Side-chain substitutions in a nanobody against a CoA-binding domain-containing protein

The site on this CoA-binding domain-containing protein posed a problem of mixed chemistry. Its helices and loops present aliphatic and aromatic groups alongside charged and polar ones, so a binder has to cover nonpolar surface while leaving polar groups with partners or access to water.

Target sequence: MKTLVIGATTNKERYAYKAIHSLVDKSHQVVAIGVKPGMALDVIIETEKLPFKGIDTVTLYINPKVQQEYYEYIVSLHPRRVIFNPGTENPEFYSILEKNNIQYEVACTLVLLATNQY

Starting nanobody (VHH) sequence: EVQLVESGGGLVQPGGSLTLSCAASGFTGTFDIMAWYRQAPGKKRELVAGIFIGGIAFYMDSVKGRFTISRDNAKNSVYLQMNSLRAEDTAVYYCAAFVFGTSRKSKIKVYWGQGTLVTVSS

A model of the two together, with the target as the first chain:
Amino acid sequence: MKTLVIGATTNKERYAYKAIHSLVDKSHQVVAIGVKPGMALDVIIETEKLPFKGIDTVTLYINPKVQQEYYEYIVSLHPRRVIFNPGTENPEFYSILEKNNIQYEVACTLVLLATNQY
Amino acid sequence: EVQLVESGGGLVQPGGSLTLSCAASGFTGTFDIMAWYRQAPGKKRELVAGIFIGGIAFYMDSVKGRFTISRDNAKNSVYLQMNSLRAEDTAVYYCAAFVFGTSRKSKIKVYWGQGTLVTVSS
């Protein structure tokens, strides 16, 4: 599943980095956006809202306040689903996604990957 | 060898409470996530609740407000307090522990317990 990770980082101790690692290990195509440029494994961390095509899944590692900047952008990508990892839950954004016929789930991406439920 | 051993299952009436415990042995670190899954007859195993090393917890919708997950990192143990139990909570409950690794060659490891039966019936 082509996956956009928002909140990407080069810090190996952060769960966003571990998510990129697990996505790549499970042979998912990964693109990433974060606040600082860099690389997580072979994945370039972009700092701009690039018009990526063919995004199946957006997984969020940003808090609801930061998510406000991304509402329009994520909707413009037309993903099949958005995953809200623990600590990123956002009922306001759920409403926006529903209005735009985009599925969402509240789940831990790493756990879904680890148990083959991604 | 890493082993997870669940305890605390049993028969309980609807509306009742039960505490599940799971202790890990044979692991020299701390798990990134410890979790409870359940499998009811004829159904797929499903996540009930999980908890990160730092204490952030997450729950399936049907148990929110009724179940509380907690962990004791010093004992490599995880607990599930189940309140307001319903017949649909009847299942075998499994403990799971996750290690995510930080190197390019590290793979996610998942360890499973043997399960403990919870029956909610009059």

All structures and outcomes reported here were computed with a model and have not been verified by measurement. Residues are numbered sequentially along each chain, without an antibody numbering scheme. Each variant was made from, and compared with, the best design up to that point, called the working design.

Tyrosine in place of Arg104, in the binder's CDR3 loop, was predicted to weaken binding. Arginine had formed a salt bridge with target Asp42, whereas tyrosine lay against target Lys12, Tyr17, His21 and Leu41, with a backbone hydrogen bond to His21. Elsewhere, binder Ile108 lost contact with target Ser22, so accommodating the ring may have disturbed the loop.

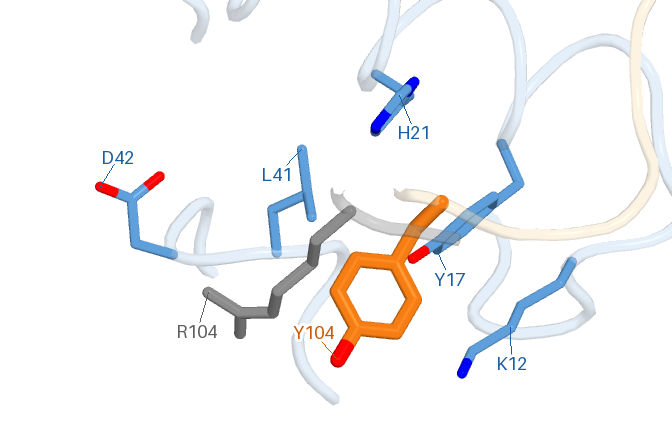
Tyrosine (orange) in place of binder Arg104 (gray), with target Lys12, Tyr17, His21, Leu41 and Asp42 (blue). Each close-up shows one of several predicted models, with close polar atoms joined by dashes; some don't hold up in repeat predictions, and the text doesn't count them.

With leucine in place of Phe100 in CDR3, the nanobody was predicted to bind worse. Both side chains met target Tyr15, Lys18 and Leu110, so the partners alone did not explain the difference. A broad, flat ring may cover them more fully than a branched chain.

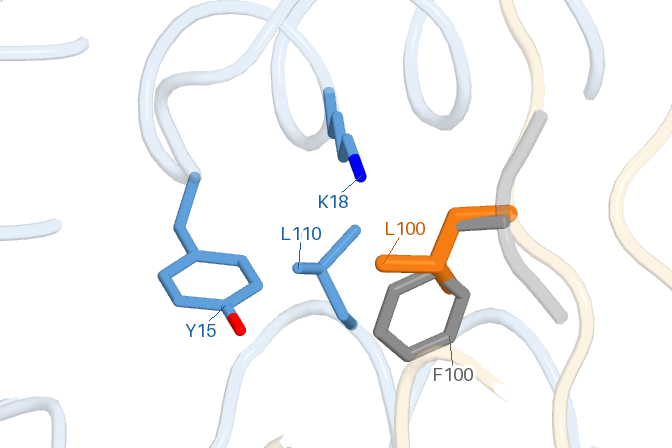
Leucine in place of Phe100, with target Tyr15, Lys18 and Leu110.

Leucine in place of Ile56, in CDR2, was predicted to strengthen binding greatly and entered the working design. Isoleucine had only grazed target Pro86, while leucine rested against it. The two residues are isomers, and moving the branch farther from the backbone probably improved the fit to the nonpolar proline ring.

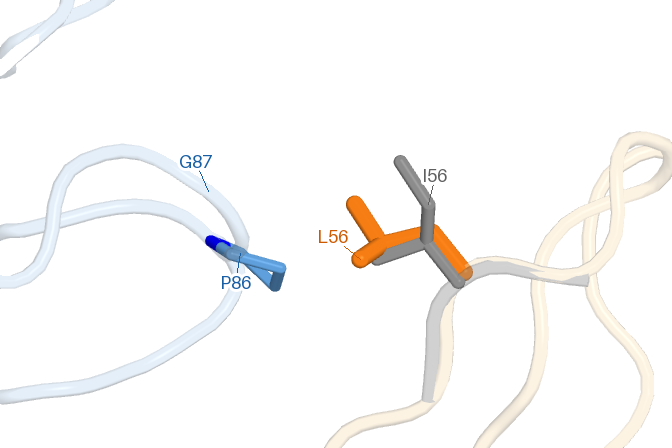
Leucine in place of Ile56, with target Pro86 and Gly87.

The variant with leucine in place of Ile108, in CDR3, was predicted to bind worse. Isoleucine had touched target Ser22 and Ala114; leucine kept Ala114 but exchanged Ser22 for Leu110 and Val111, and the nanobody shifted on the target. New contacts formed, but apparently did not offset losses that included the salt bridge from binder Asp32 to target Lys18 and the backbone hydrogen bond from binder Gly101 to target His21.

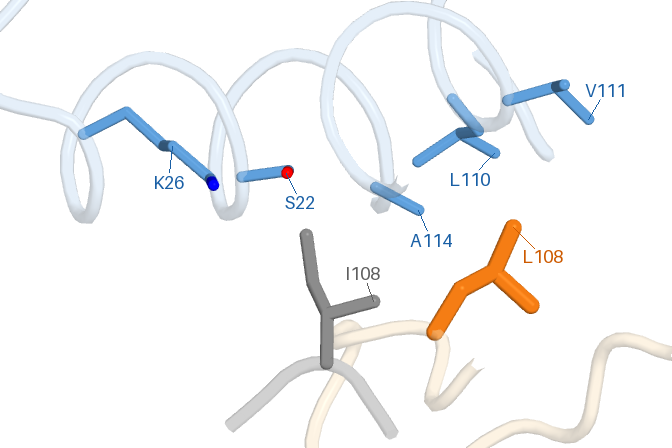
Leucine in place of Ile108, with target Ser22, Leu110, Val111 and Ala114.

Weaker binding was predicted for aspartate in place of Thr102 in CDR3. Threonine had nestled against target Lys12 and Lys18, but aspartate found no lasting partner despite their complementary charge. The bonds from binder Gly101 to target His21 and from binder Arg104 to target Asp42 also disappeared. The carboxylate may have favored water over this packed position.

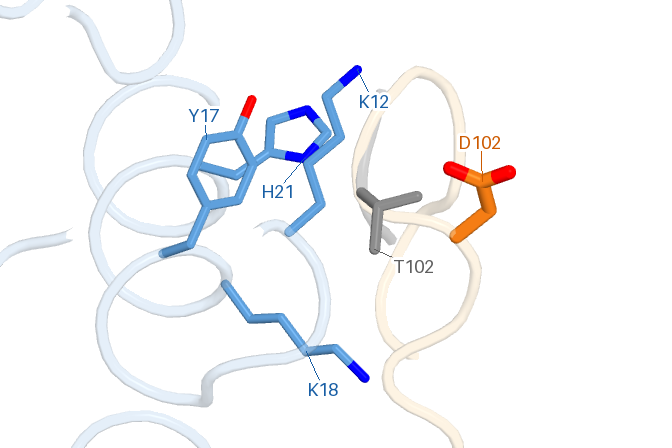
Aspartate in place of Thr102, with target Lys12, Tyr17, Lys18 and His21.

Alanine in place of Ile53, in CDR2, was predicted to strengthen binding and was carried forward with Leu56. Either residue made only marginal contact with target Tyr15, so the contacts left the gain unexplained.

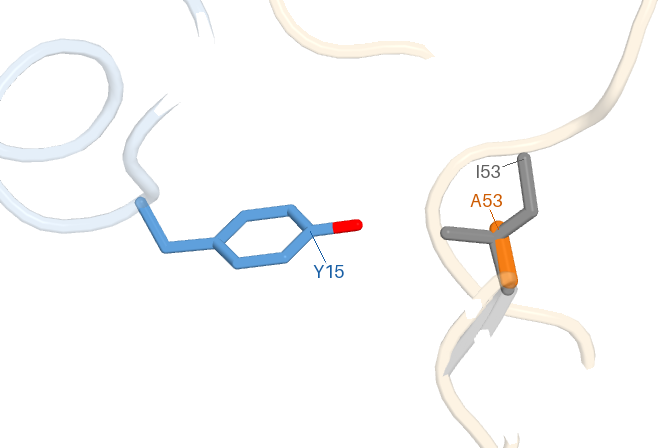
Alanine in place of Ile53, with target Tyr15.

Leucine in place of Phe52, in CDR2, left predicted binding about the same. The ring had spanned target Tyr15 and Pro86, while leucine reached only Tyr15. Other adjustments, including a new backbone hydrogen bond between binder Ala53 and target Tyr15, may have compensated. The working design kept phenylalanine.

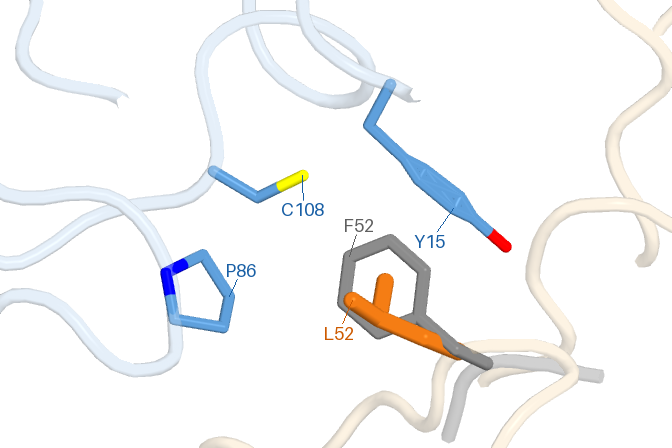
Leucine in place of Phe52, with target Tyr15, Pro86 and Cys108.

With aspartate in place of Ile108, the nanobody was predicted to bind better, and this variant became the working design. Packing against target Ser22, Leu113 and Ala114 gave way to a hydrogen bond with Ser22, and binder Thr102 gained contact with target Tyr17. A short acceptor for the serine hydroxyl seemed to suit this spot better than nonpolar bulk.

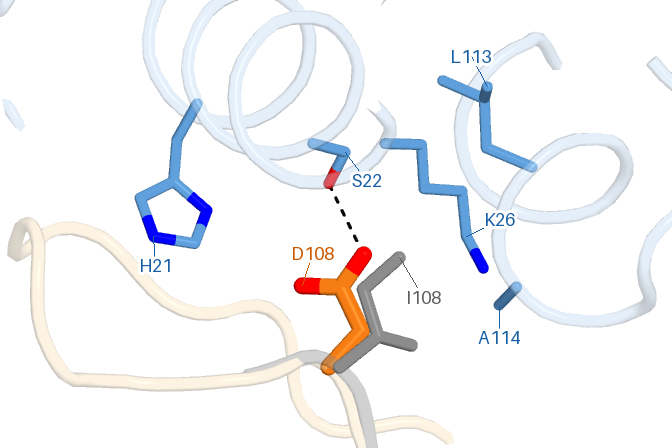
Aspartate in place of Ile108, with target Ser22, Leu113 and Ala114.

Arginine in place of Ser103, in CDR3, made little difference to predicted binding and was not retained. Both residues hydrogen-bonded to target His21 through the backbone, an interaction that need not depend on the side chain. Binder Thr102 lost its backbone hydrogen bond to target Tyr17 without evident cost.

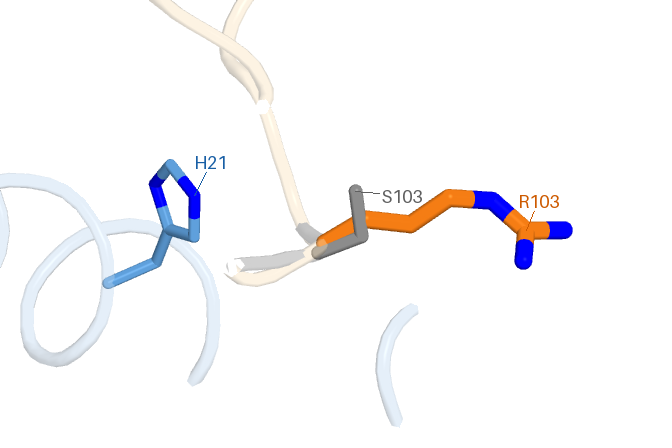
Arginine in place of Ser103, with target His21.

The variant with valine in place of Ser103 was predicted to bind about as well as the working design, and serine stayed. The backbone bond to target His21 survived the branched, nonpolar side chain, although binder Thr102 lost both its packing and its hydrogen bond with target Tyr17.

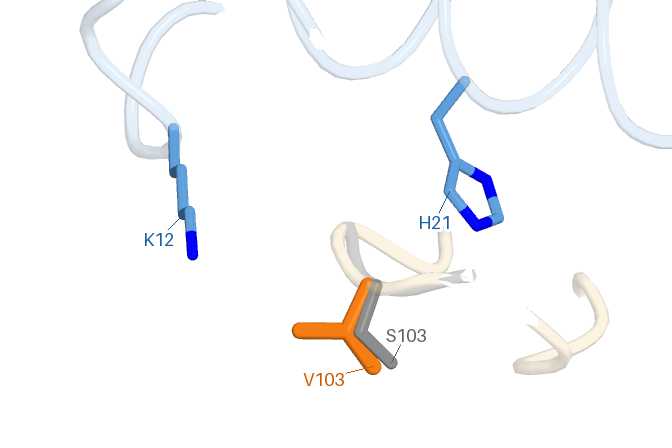
Valine in place of Ser103, with target Lys12 and His21.

Leucine in place of Phe58, in CDR2, was predicted to weaken binding. Phenylalanine had covered target Pro86 and Cys108, but leucine touched only the proline. The smaller side chain was probably unable to bridge these two loop residues.

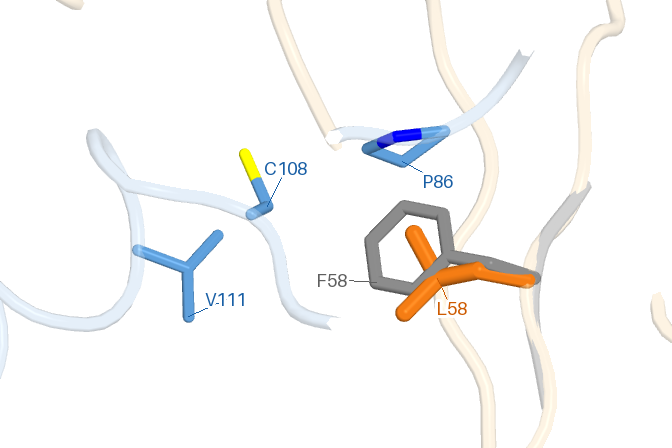
Leucine in place of Phe58, with target Pro86, Cys108 and Val111.

With lysine in place of Phe58, the nanobody was predicted to bind worse. Lysine stayed against target Pro86 and added a salt bridge to Glu89, but gave up Cys108. An ion pair on a flexible chain was apparently a poor exchange for the ring's packing.

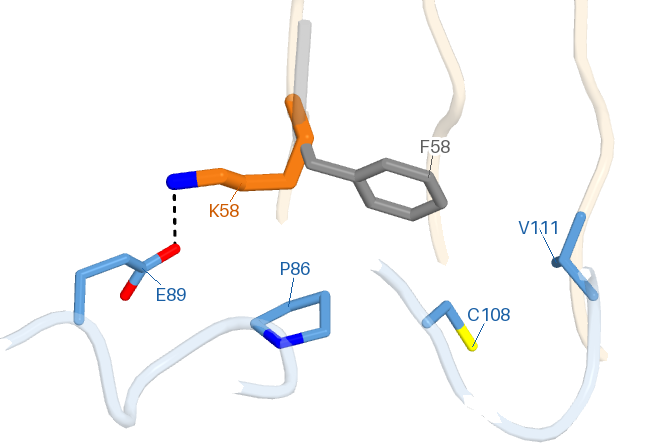
Lysine in place of Phe58, with target Pro86, Glu89 and Cys108.

Predicted binding was essentially unchanged by tyrosine in place of Phe58, and the substitution was not adopted. Tyrosine preserved the contacts with target Pro86 and Cys108, suggesting that the ring mattered and the hydroxyl was tolerated. Additional packing by binder Ile33 and Phe52 brought no clear advantage.

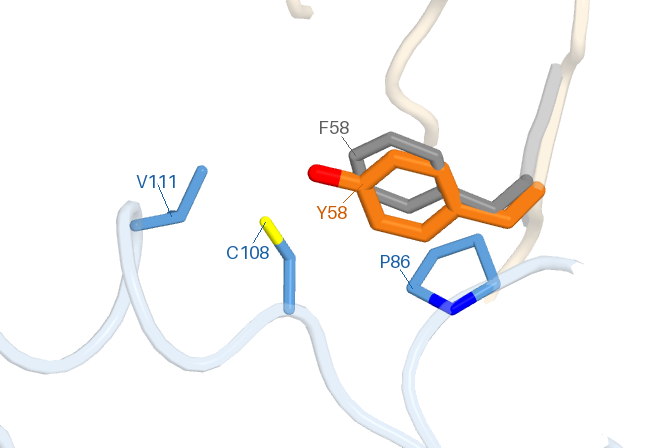
Tyrosine in place of Phe58, with target Pro86, Cys108 and Val111.

Tryptophan in place of Phe58 was predicted to leave binding much as it was. The larger ring retained target Pro86 and Cys108 and extended to Val111. Spanning the proline and cysteine appeared to be sufficient, and phenylalanine remained in the working design.

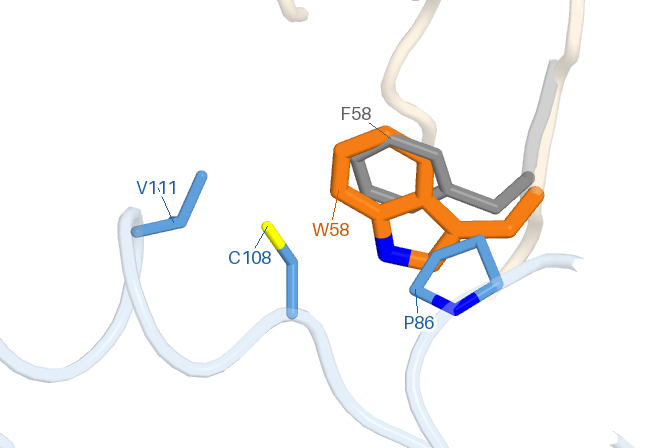
Tryptophan in place of Phe58, with target Pro86, Cys108 and Val111.

Valine in place of Arg104 had no clear effect on predicted binding, and arginine was kept. Arginine had lain along target Leu41 and paired with Asp42, whereas valine merely brushed His21 and Leu41. The salt bridge thus appeared dispensable, and the earlier tyrosine result more likely reflected bulk, although the working design had changed in between.

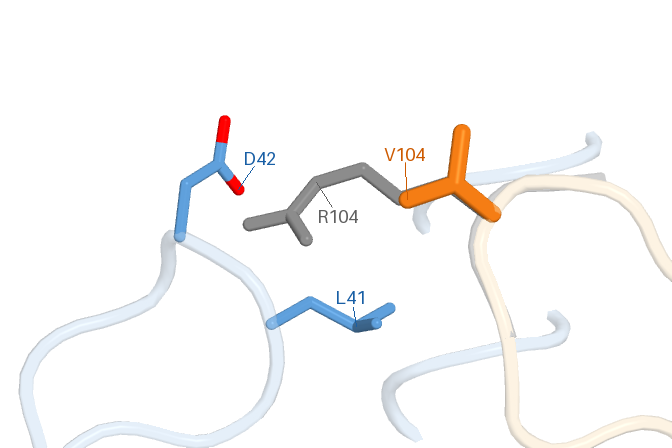
Valine in place of Arg104, with target Leu41 and Asp42.

With aspartate in place of Ser103, binding was predicted to stay about level, so serine remained. The backbone bond to target His21 persisted, while binder Thr102 lost its packing against target Tyr17. Tolerance of positive, nonpolar and negative side chains suggested that position 103 contributed mainly through its backbone.

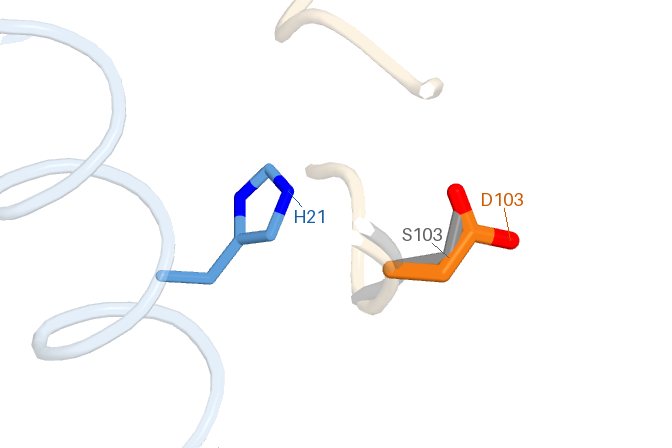
Aspartate in place of Ser103, with target His21.

Tyrosine in place of Asp108 was predicted to weaken binding. The hydrogen bond to target Ser22 was replaced by one to Lys26, with packing against Lys26 and Ala114. Binder Gly101 lost its backbone bond to target His21, and binder Lys107 its salt bridge to target Asp25. Like leucine here, tyrosine lacked the Ser22 contact and may have unsettled the surrounding loop.

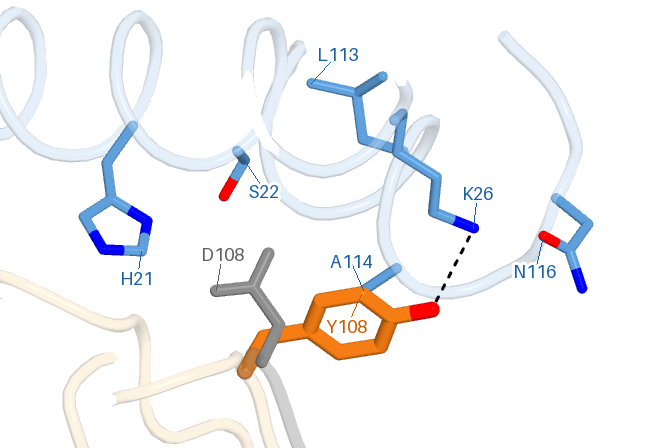
Tyrosine in place of Asp108, with target His21, Ser22, Lys26 and Ala114.

The best design overall carried leucine in place of Ile56, alanine in place of Ile53 and aspartate in place of Ile108. It was predicted to bind far better than the starting nanobody, and its interface was modelled with confidence.

Final sequence: EVQLVESGGGLVQPGGSLTLSCAASGFTGTFDIMAWYRQAPGKKRELVAGIFAGGLAFYMDSVKGRFTISRDNAKNSVYLQMNSLRAEDTAVYYCAAFVFGTSRKSKDKVYWGQGTLVTVSS

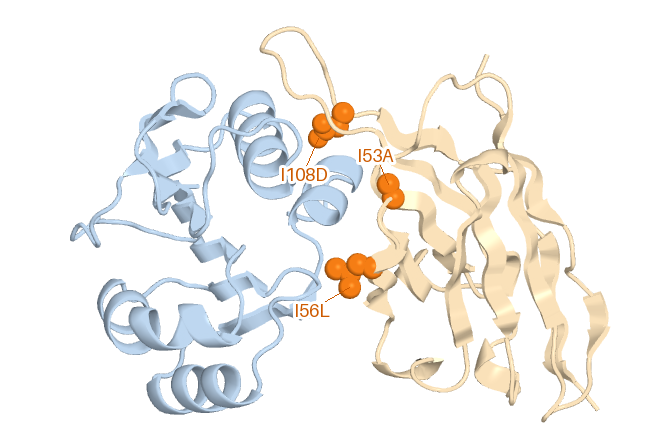
The final complex, with the target pale blue, the binder pale orange and side chains that differ from the start as orange spheres.

Taken together, the predictions favored close nonpolar packing of CDR2 around target Pro86: leucine at binder position 56, an aromatic ring at 58 that also reached target Cys108, and phenylalanine or leucine at 52 against target Tyr15. Alanine was preferred to isoleucine at 53. In CDR3, they favored phenylalanine at 100 against target Lys18 and Leu110, threonine at 102 against target Lys12 and Lys18, and aspartate at 108 to hydrogen-bond with target Ser22.

The modelled interface also included salt bridges from binder Asp32 and Lys107 to target Lys18 and Asp25, respectively, and binder Phe98 against target Val111, Ala114 and Thr115, although these binder residues were not varied. Binder positions 101, 103 and 106 held target His21 through backbone hydrogen bonds. Position 103 accepted diverse side chains, and 104 accepted valine. The predictions argued against leucine or lysine at 58, leucine at 100, aspartate at 102, tyrosine at 104, and leucine or tyrosine at 108, even where these substitutions made new contacts of their own.